User: What surface does this minibinder cover on its target, an outer membrane protein beta-barrel domain-containing protein from Gammaproteobacteria?

Target: MRKSILSTLVLAGIVSAPAMATNVETFMGGGVGYQLDNFKDAAKMHSEDASYQIRGGVIVDNHHRLMATYGYKKDKFNIASDEVTTKAKHKQDLYLVSYDYLVPVTSNINIFAGASMGAAHNKLTAKISGESLKNSSTDFVWGGQLGAMVQLTDNISSDLTYRYLDQNYKTDDIRLKGTEQVVWSVDYKF

Starting binder: DSPYEREAREKRLSELTGKHVFHVMFAYLLQEQGGDPDMLQRSLRYVKKYEDQIEAVLEEARQ

A model of the two together, with the target as the first chain:
């Protein structure tokens, strides 16, 4: 009984505290970066693709960043050999929600680490015998990130983020292990 | 064709297309990064294999 009463009072206090003293900063921003898709067992090949991201979220009490991100990349692949001339396209829409814990290292620099989860929608397109052929899939992704943030002005910050996302795709004897991103972003605080 | 037969064909084409594009991407990377020639040749055989299977499905739809 006493534990339940105490827990209720603590929970009520926690819910009340943000309304009285919580600092909440809202931001929106965008970034550019590179995505590295790693292949296992097939020669440790990787792809490097430019990606573009927009994001928005909140920073609570200068330590907790909650963020939603939309990312986009498009690549084209052309191969030509004796018998095969093939053109293919890959589009990816990436939808992430993220939590980062921010640690101040100077008055205007934070380092951070956190986690993300979301979905990747992949569209693969090829043209064969005059026909346009498509494959699409939506896959759950999850992972973590770390990076550094610099407050450039009262309203503008920039960060550099390294993110690892787990994804598994295998066909025949080729396996995609996971995805790494390096993203440079600029955020505006309202 | 019935709606069910059309849907089954479209699913098969979609699956083959995904595999085809994946091998095209892998072959491209092997060429770009100077990868193992034996792996490149194998990857190109998969590209051709899936192209032939896609063409076979498309030909079936025309009959």
């Amino acid at each position: 009984m006493r534990k339940s009463i105490l827990s209720t009072l603590v929970l009520a206090g926690i819910v009340s505290a943000p309304a009285m003293a919580t600092n909440v900063e809202t931001f929106m921003g965008g970034g550019v970066g590179y995505q590295l898709d790693n292949f296992k067992d097939a020669a440790k090949m990787h792809s490097e693709d430019a990606s573009y991201q927009i994001r928005g979220g909140v920073i609570v009490d200068n330590h907790h960043r909650l963020m939603a991100t939309y990312g986009y990349k498009k690549d084209k692949f052309n191969i030509a050999s004796d018998e095969v001339t093939t053109k293919a396209k890959h589009k990816q829409d990436l939808y992430l929600v993220s939590y980062d814990y921010l640690v101040p290292v100077t008055s205007n620099i934070n380092i951070f680490a956190g986690a993300s989860m979301g979905a990747a929608h992949n569209k693969l397109t090829a043209k064969i015998s005059g026909e346009s052929l498509k494959n699409s899939s939506t896959d759950f992704v999850w992972g973590g990130q770390l990076g550094a943030m610099v407050q450039l002005t009262d309203n503008i910050s920039s960060d550099l983020t390294y993110r690892y996302l787990d994804q598994n795709y295998k066909t025949d004897d080729i396996r995609l292990k996971g995805t790494e991103q390096v993203v440079w972003s600029v955020d505006y605080k309202f | 064709d019935s709606p069910y037969e059309r849907e089954a064909r479209e699913k098969r084409l979609s699956e083959l297309t995904g595999k085809h594009v994946f091998h095209v991407m892998f072959a491209y990377l092997l060429q770009e990064q100077g990868g193992d020639p034996d792996m490149l040749q194998r990857s190109l055989r998969y590209v051709k294999k899936y192209e032939d299977q896609i063409e076979a499905v498309l030909e079936e739809a025309r009959q």

Model: Its two helices cover several strands and adjoining loops. Target residues Phe39, Phe77, Leu124, Ile128 and Ile174 offer nonpolar surface, alongside polar Asn135 and Asp172. All structures and outcomes here are computed rather than measured.

User: Taking each step against the best design so far, what do binder substitutions F22M and Q31R do? Phe22 touches target Phe39, Tyr169, Thr171 and Ile174; Gln31 grazes Ile79 and Ala80.

Model: Predicted affinity rises, and both are kept. Met22 trades target Phe39 for Leu124, while Arg31 meets Ile79 and hydrogen-bonds to Ala80's backbone. Methionine's flexibility or arginine's reach could be responsible.

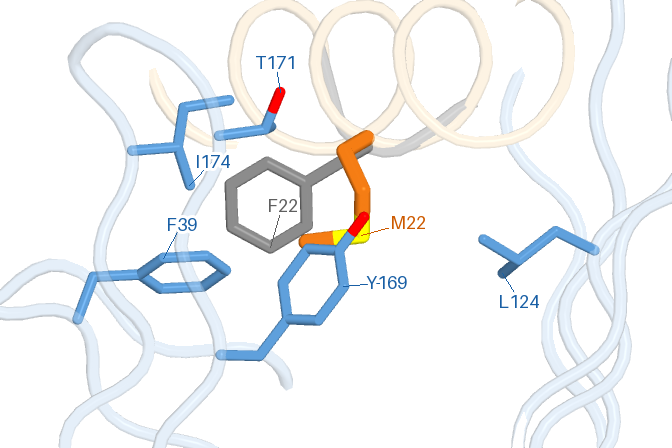
F22M is shown with the old side chain gray, the new orange, and target residues including Phe39, Leu124 and Tyr169 blue. Each close-up shows one of several predicted models, with close polar atoms joined by dashes; only those that persist from model to model count as bonds in the text.

User: What about K19T, L29Y and V47D? Lys19 grazes target Thr171, Leu29 touches Phe39, His46 and Ser47, and Val47 touches Val84.

Model: They are predicted to weaken binding greatly and are dropped. The binder cannot be placed reliably, so contacts offer no explanation.

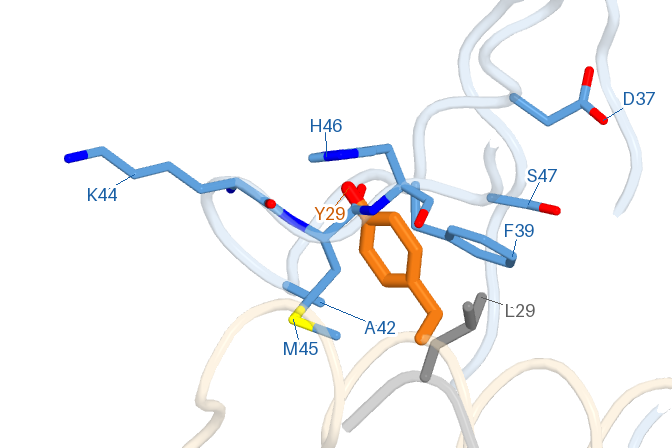
L29Y is overlaid on the earlier pose near target Phe39, His46 and Ser47.

User: And Y46N, where tyrosine rests against target Asp172?

Model: Predicted affinity holds level, so Tyr46 stays. Asn46 makes no lasting contact, and binder Arg42 loses its salt bridge to target Asp173, suggesting neither interaction is essential.

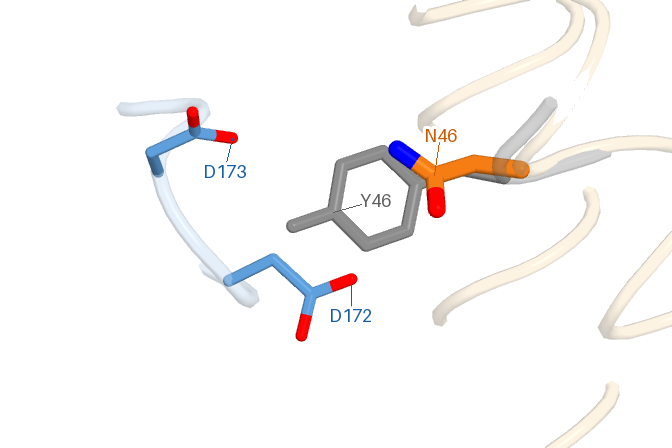
Y46N is shown near target Asp172 and Asp173.

User: Gln33 touches target Met45 and hydrogen-bonds to His46's backbone. What does Q33H do?

Model: It is predicted to stabilize the complex and is kept. His33 preserves both interactions and also lies against target His46, so its ring probably covers this loop more fully.

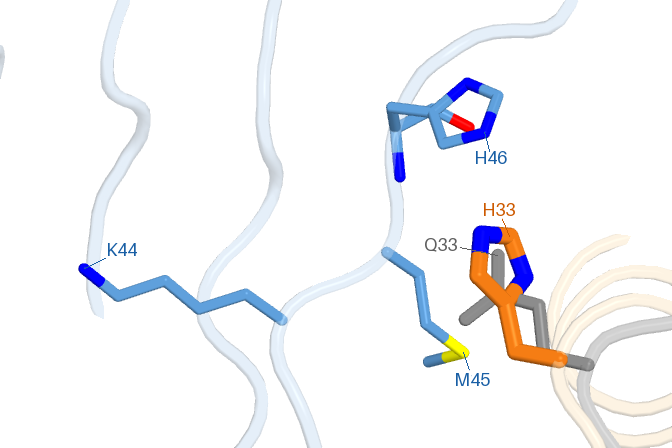
Q33H appears beside target Met45 and His46.

User: What if E51R reverses a charge that touches target Ile128?

Model: Predicted binding is much the same, and Glu51 stays. Arginine also touches Ile128, a contact that probably depends little on charge.

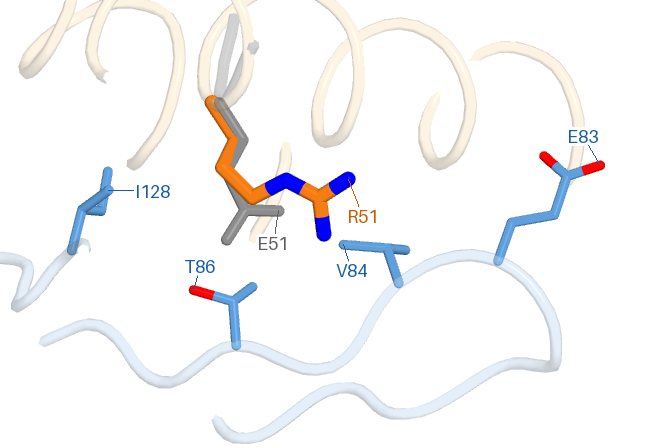
E51R is shown with target Thr86 and Ile128.

User: And G18S? Glycine only brushes target Leu124, Asn135 and Tyr169.

Model: Predicted affinity hardly moves, so this step is not adopted. Ser18 rests against target Asn135, apparently adding little.

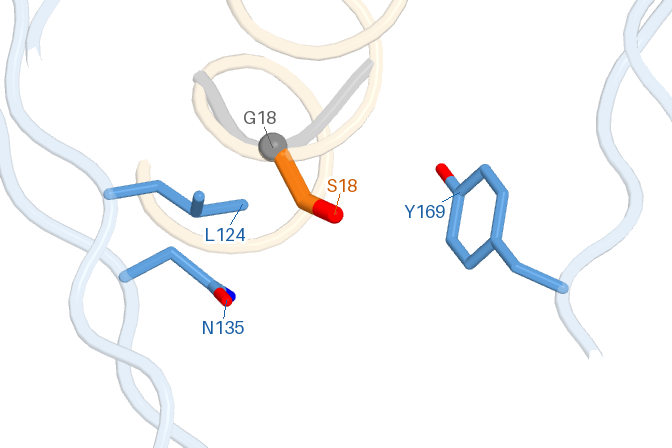
G18S appears among target Leu124, Asn135 and Tyr169.

User: How do F26D and A27V fare? Phe26 touches target Phe39, Met45 and Ile174; Ala27 touches Ile79.

Model: Predicted affinity falls sharply, and both are dropped. Asp26 retains only target Ile174, while Val27 still meets Ile79. Replacing a ring with a charge in a nonpolar patch is probably costly, though valine may contribute.

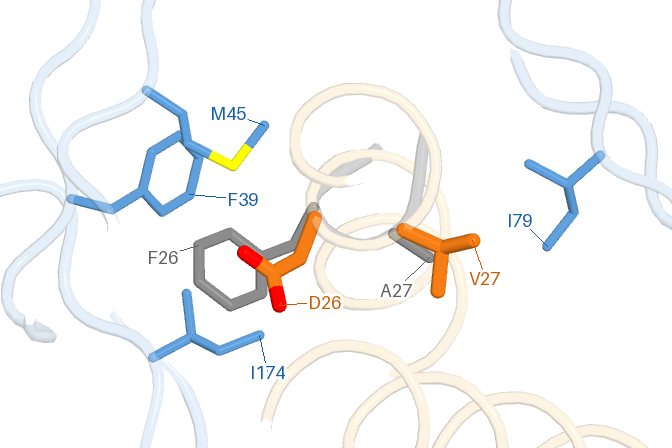
F26D and A27V are shown with target Phe39, Met45, Ile79 and Ile174.

User: What about E15D, where glutamate just grazes target Asn135?

Model: No real change in binding is predicted, and Glu15 stays. The shorter acid is equally peripheral.

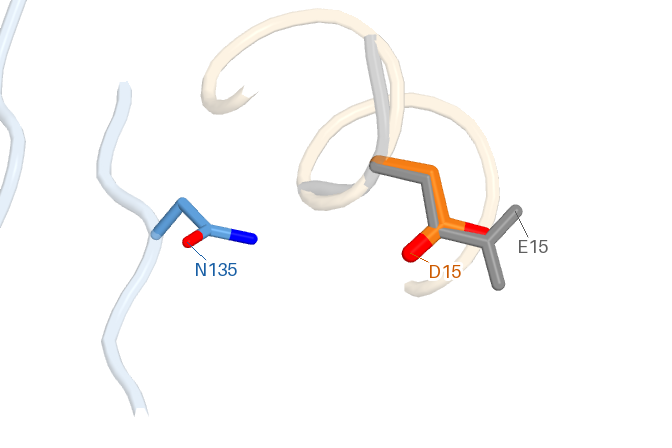
E15D appears near target Asn135.

User: And T17V with F26A? Thr17 touches target Leu133 and Lys134; Phe26 covers Phe39, Met45 and Ile174.

Model: The pair is predicted to destabilize the complex and is dropped. Val17 adds target Asn135, but Ala26 reaches only Ile174. Losing the ring is again a plausible cause, though not isolated.

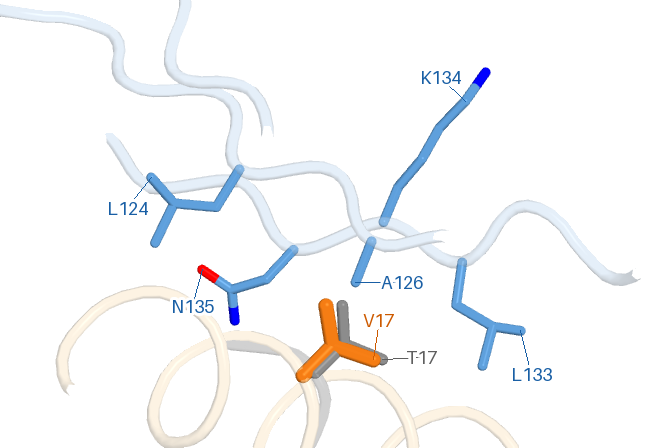
T17V is shown with target Leu133, Lys134 and Asn135.

User: What of K19E, L30D and R42Y? Lys19 brushes target Tyr169 and Thr171, Leu30 brushes Met45, and Arg42 forms a salt bridge with Asp173.

Model: They are predicted to weaken binding, and none is kept. Asp30 and Tyr42 make no lasting contacts. Glu19 hydrogen-bonds to target Thr171 and Asp172's backbone, but repulsion from Asp172 and Asp173 may outweigh that.

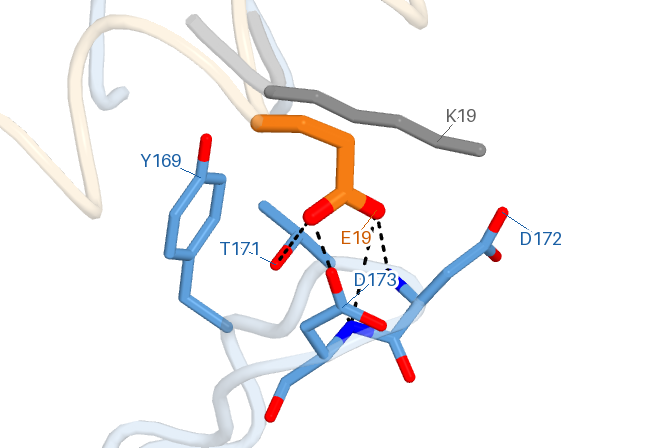
K19E appears beside target Thr171, Asp172 and Asp173.

User: What does A27V do alone, where alanine meets target Ile79?

Model: Predicted affinity falls, so Ala27 stays. Valine also meets Ile79, leaving the loss unexplained by contacts; its branched side chain may suit the helix less well.

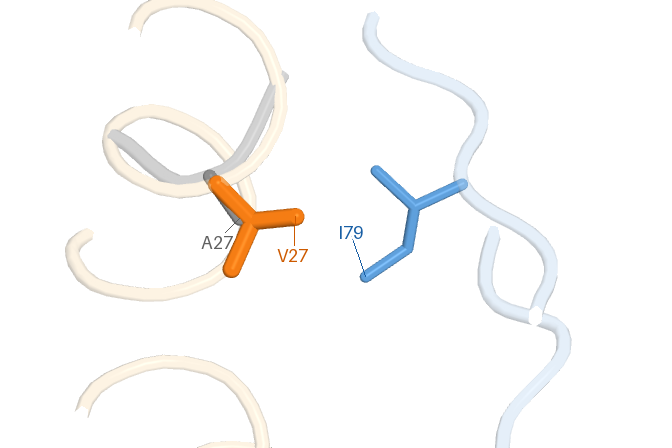
A27V is shown against target Ile79.

User: And G18S, H20F and L29R together? Gly18 brushes target Leu124, Asn135 and Tyr169, His20 touches Thr86 and Ile128, and Leu29 now touches Phe39 and Met45.

Model: They are predicted to strengthen binding, and all are kept. Arg29 forms salt bridges with target Asp37, Glu48 and Asp75, Phe20 adds Ala126, and Ser18 meets Asn135 and hydrogen-bonds to Tyr169. Matching the acidic cluster is a plausible reason, but arginine is not isolated. Serine made little difference alone, when it lacked this hydrogen bond.

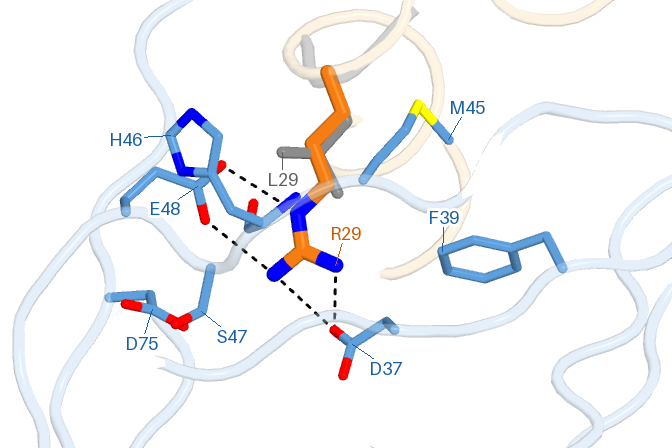
L29R appears with target Asp37, Glu48 and Asp75.

User: What about E15N and L44Y? Glu15 grazes target Asn135; Leu44 grazes Ile79 and Val84.

Model: Predicted affinity is about unchanged, and neither is adopted. Asn15 remains peripheral, while Tyr44 lies against target Ile79 and Ser81, so extra contact need not help.

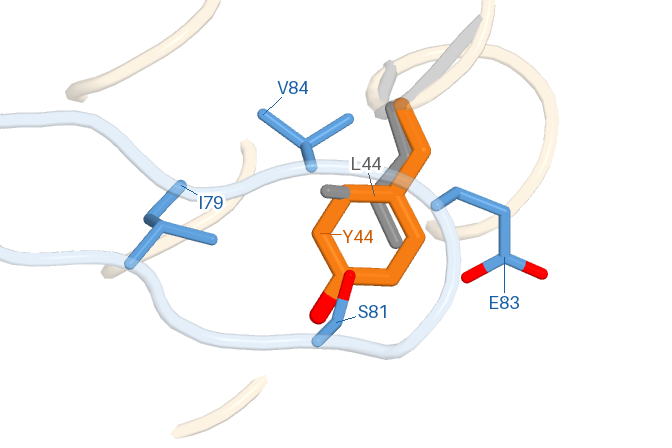
L44Y is shown near target Ile79 and Ser81.

User: And M22L with E51A? Met22 touches target Leu124 and Tyr169; Glu51 touches Ile128.

Model: This step is predicted to destabilize the complex and is dropped. Leu22 adds target Thr171, Ala51 scarcely reaches Ile128, and binder Ser18 loses its hydrogen bond to Tyr169. Branched leucine may fit less comfortably, though either substitution could be responsible.

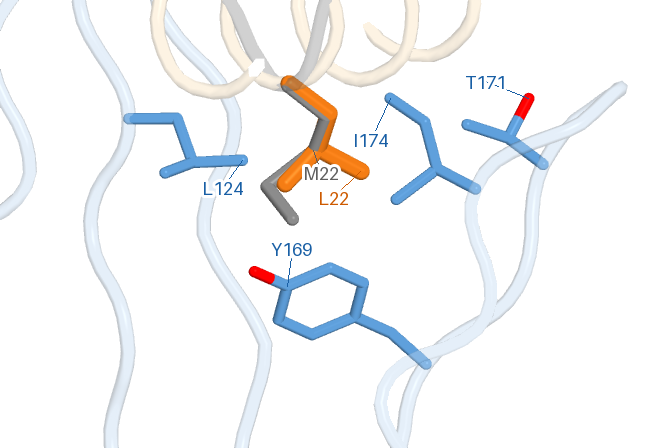
M22L appears among target Leu124, Tyr169 and Thr171.

User: Met25 rests on target Phe39 and Phe77. What does M25W do?

Model: Predicted affinity falls, so Met25 stays. Trp25 keeps both contacts and adds target Asp37, but binder Arg29 loses its bridge to Glu48, and Ser18 its bond to Tyr169. The bulky ring probably disturbs the surrounding fit.

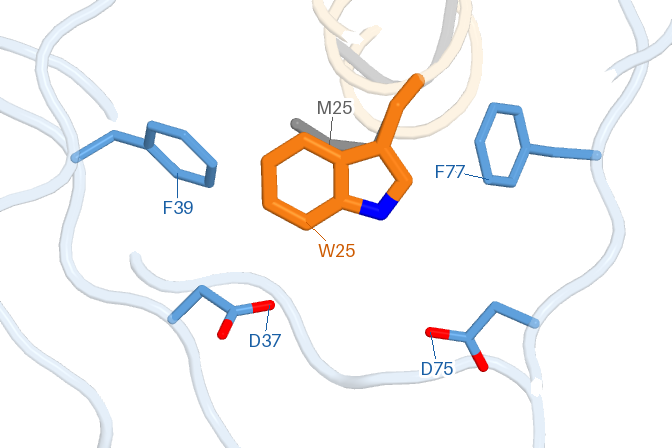
M25W is shown with target Asp37, Phe39 and Phe77.

User: How about M22F, R42M and L58N? Met22 touches target Leu124 and Tyr169, Arg42 pairs with Asp173, and Leu58 touches Glu131.

Model: They are predicted to weaken binding and are dropped. Phe22 shifts to target Phe39, Thr171 and Ile174, Met42 exchanges the salt bridge for contact with Ile174, and Asn58 hardly reaches Glu131. Losing target Leu124 may matter, but the effects cannot be separated.

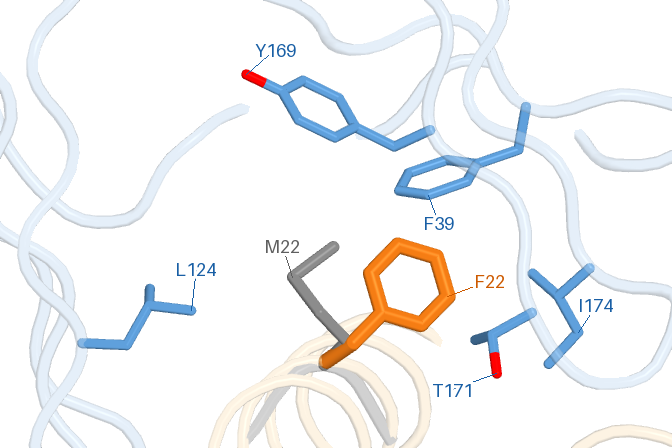
M22F appears among target Phe39, Leu124 and Tyr169.

User: And F20N with L58F? Phe20 covers target Thr86, Ala126 and Ile128; Leu58 touches Glu131.

Model: Predicted affinity falls, and neither is kept. Phe58 adds target Leu133, but Asn20 only skims the patch the ring covered, probably being too small and polar.

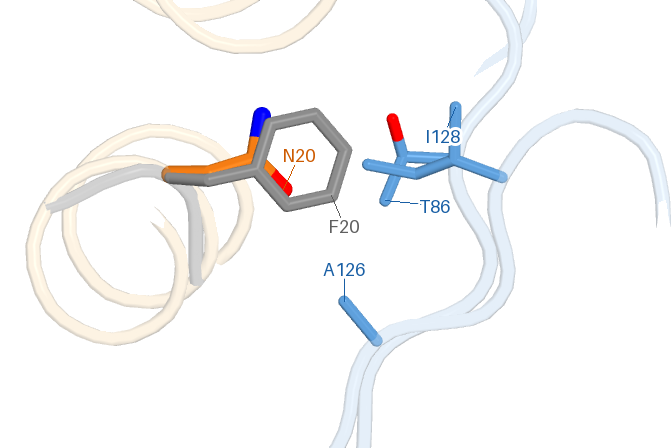
F20N is shown with target Thr86, Ala126 and Ile128.

User: Which design is best overall?

Model: It carries G18S, H20F, F22M, L29R, Q31R and Q33H, with predicted affinity far above the starting binder's.

Final binder: DSPYEREAREKRLSELTSKFVMHVMFAYRLREHGGDPDMLQRSLRYVKKYEDQIEAVLEEARQ

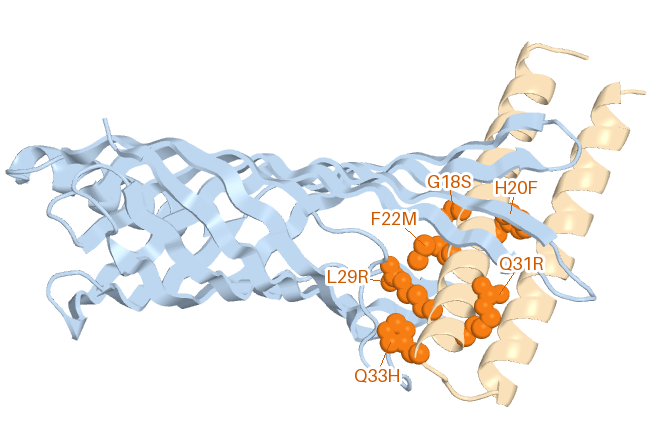
The final complex shows the target pale blue, the binder pale orange and substituted side chains as orange spheres.

User: What does this target want from a binder?

Model: The predictions favor a nonpolar face on the first helix: Phe20 over target Ala126 and Ile128, Phe26 over Phe39, Met45 and Ile174, and flexible methionines at 22 and 25 against Leu124 and Phe77, respectively. Around it, they favor positive Arg29 facing target Asp37, Glu48 and Asp75, and His33 against the Met45–His46 loop. Only His33's benefit is isolated; the other gains come in combinations. Binder positions 15, 44 and 46 appear more tolerant.

The predictions disfavor tryptophan at 25 and valine at 27. Less directly, they argue against removing the rings at 20 and 26, replacing Met22 with leucine or phenylalanine, and placing acids near target Asp172 and Asp173.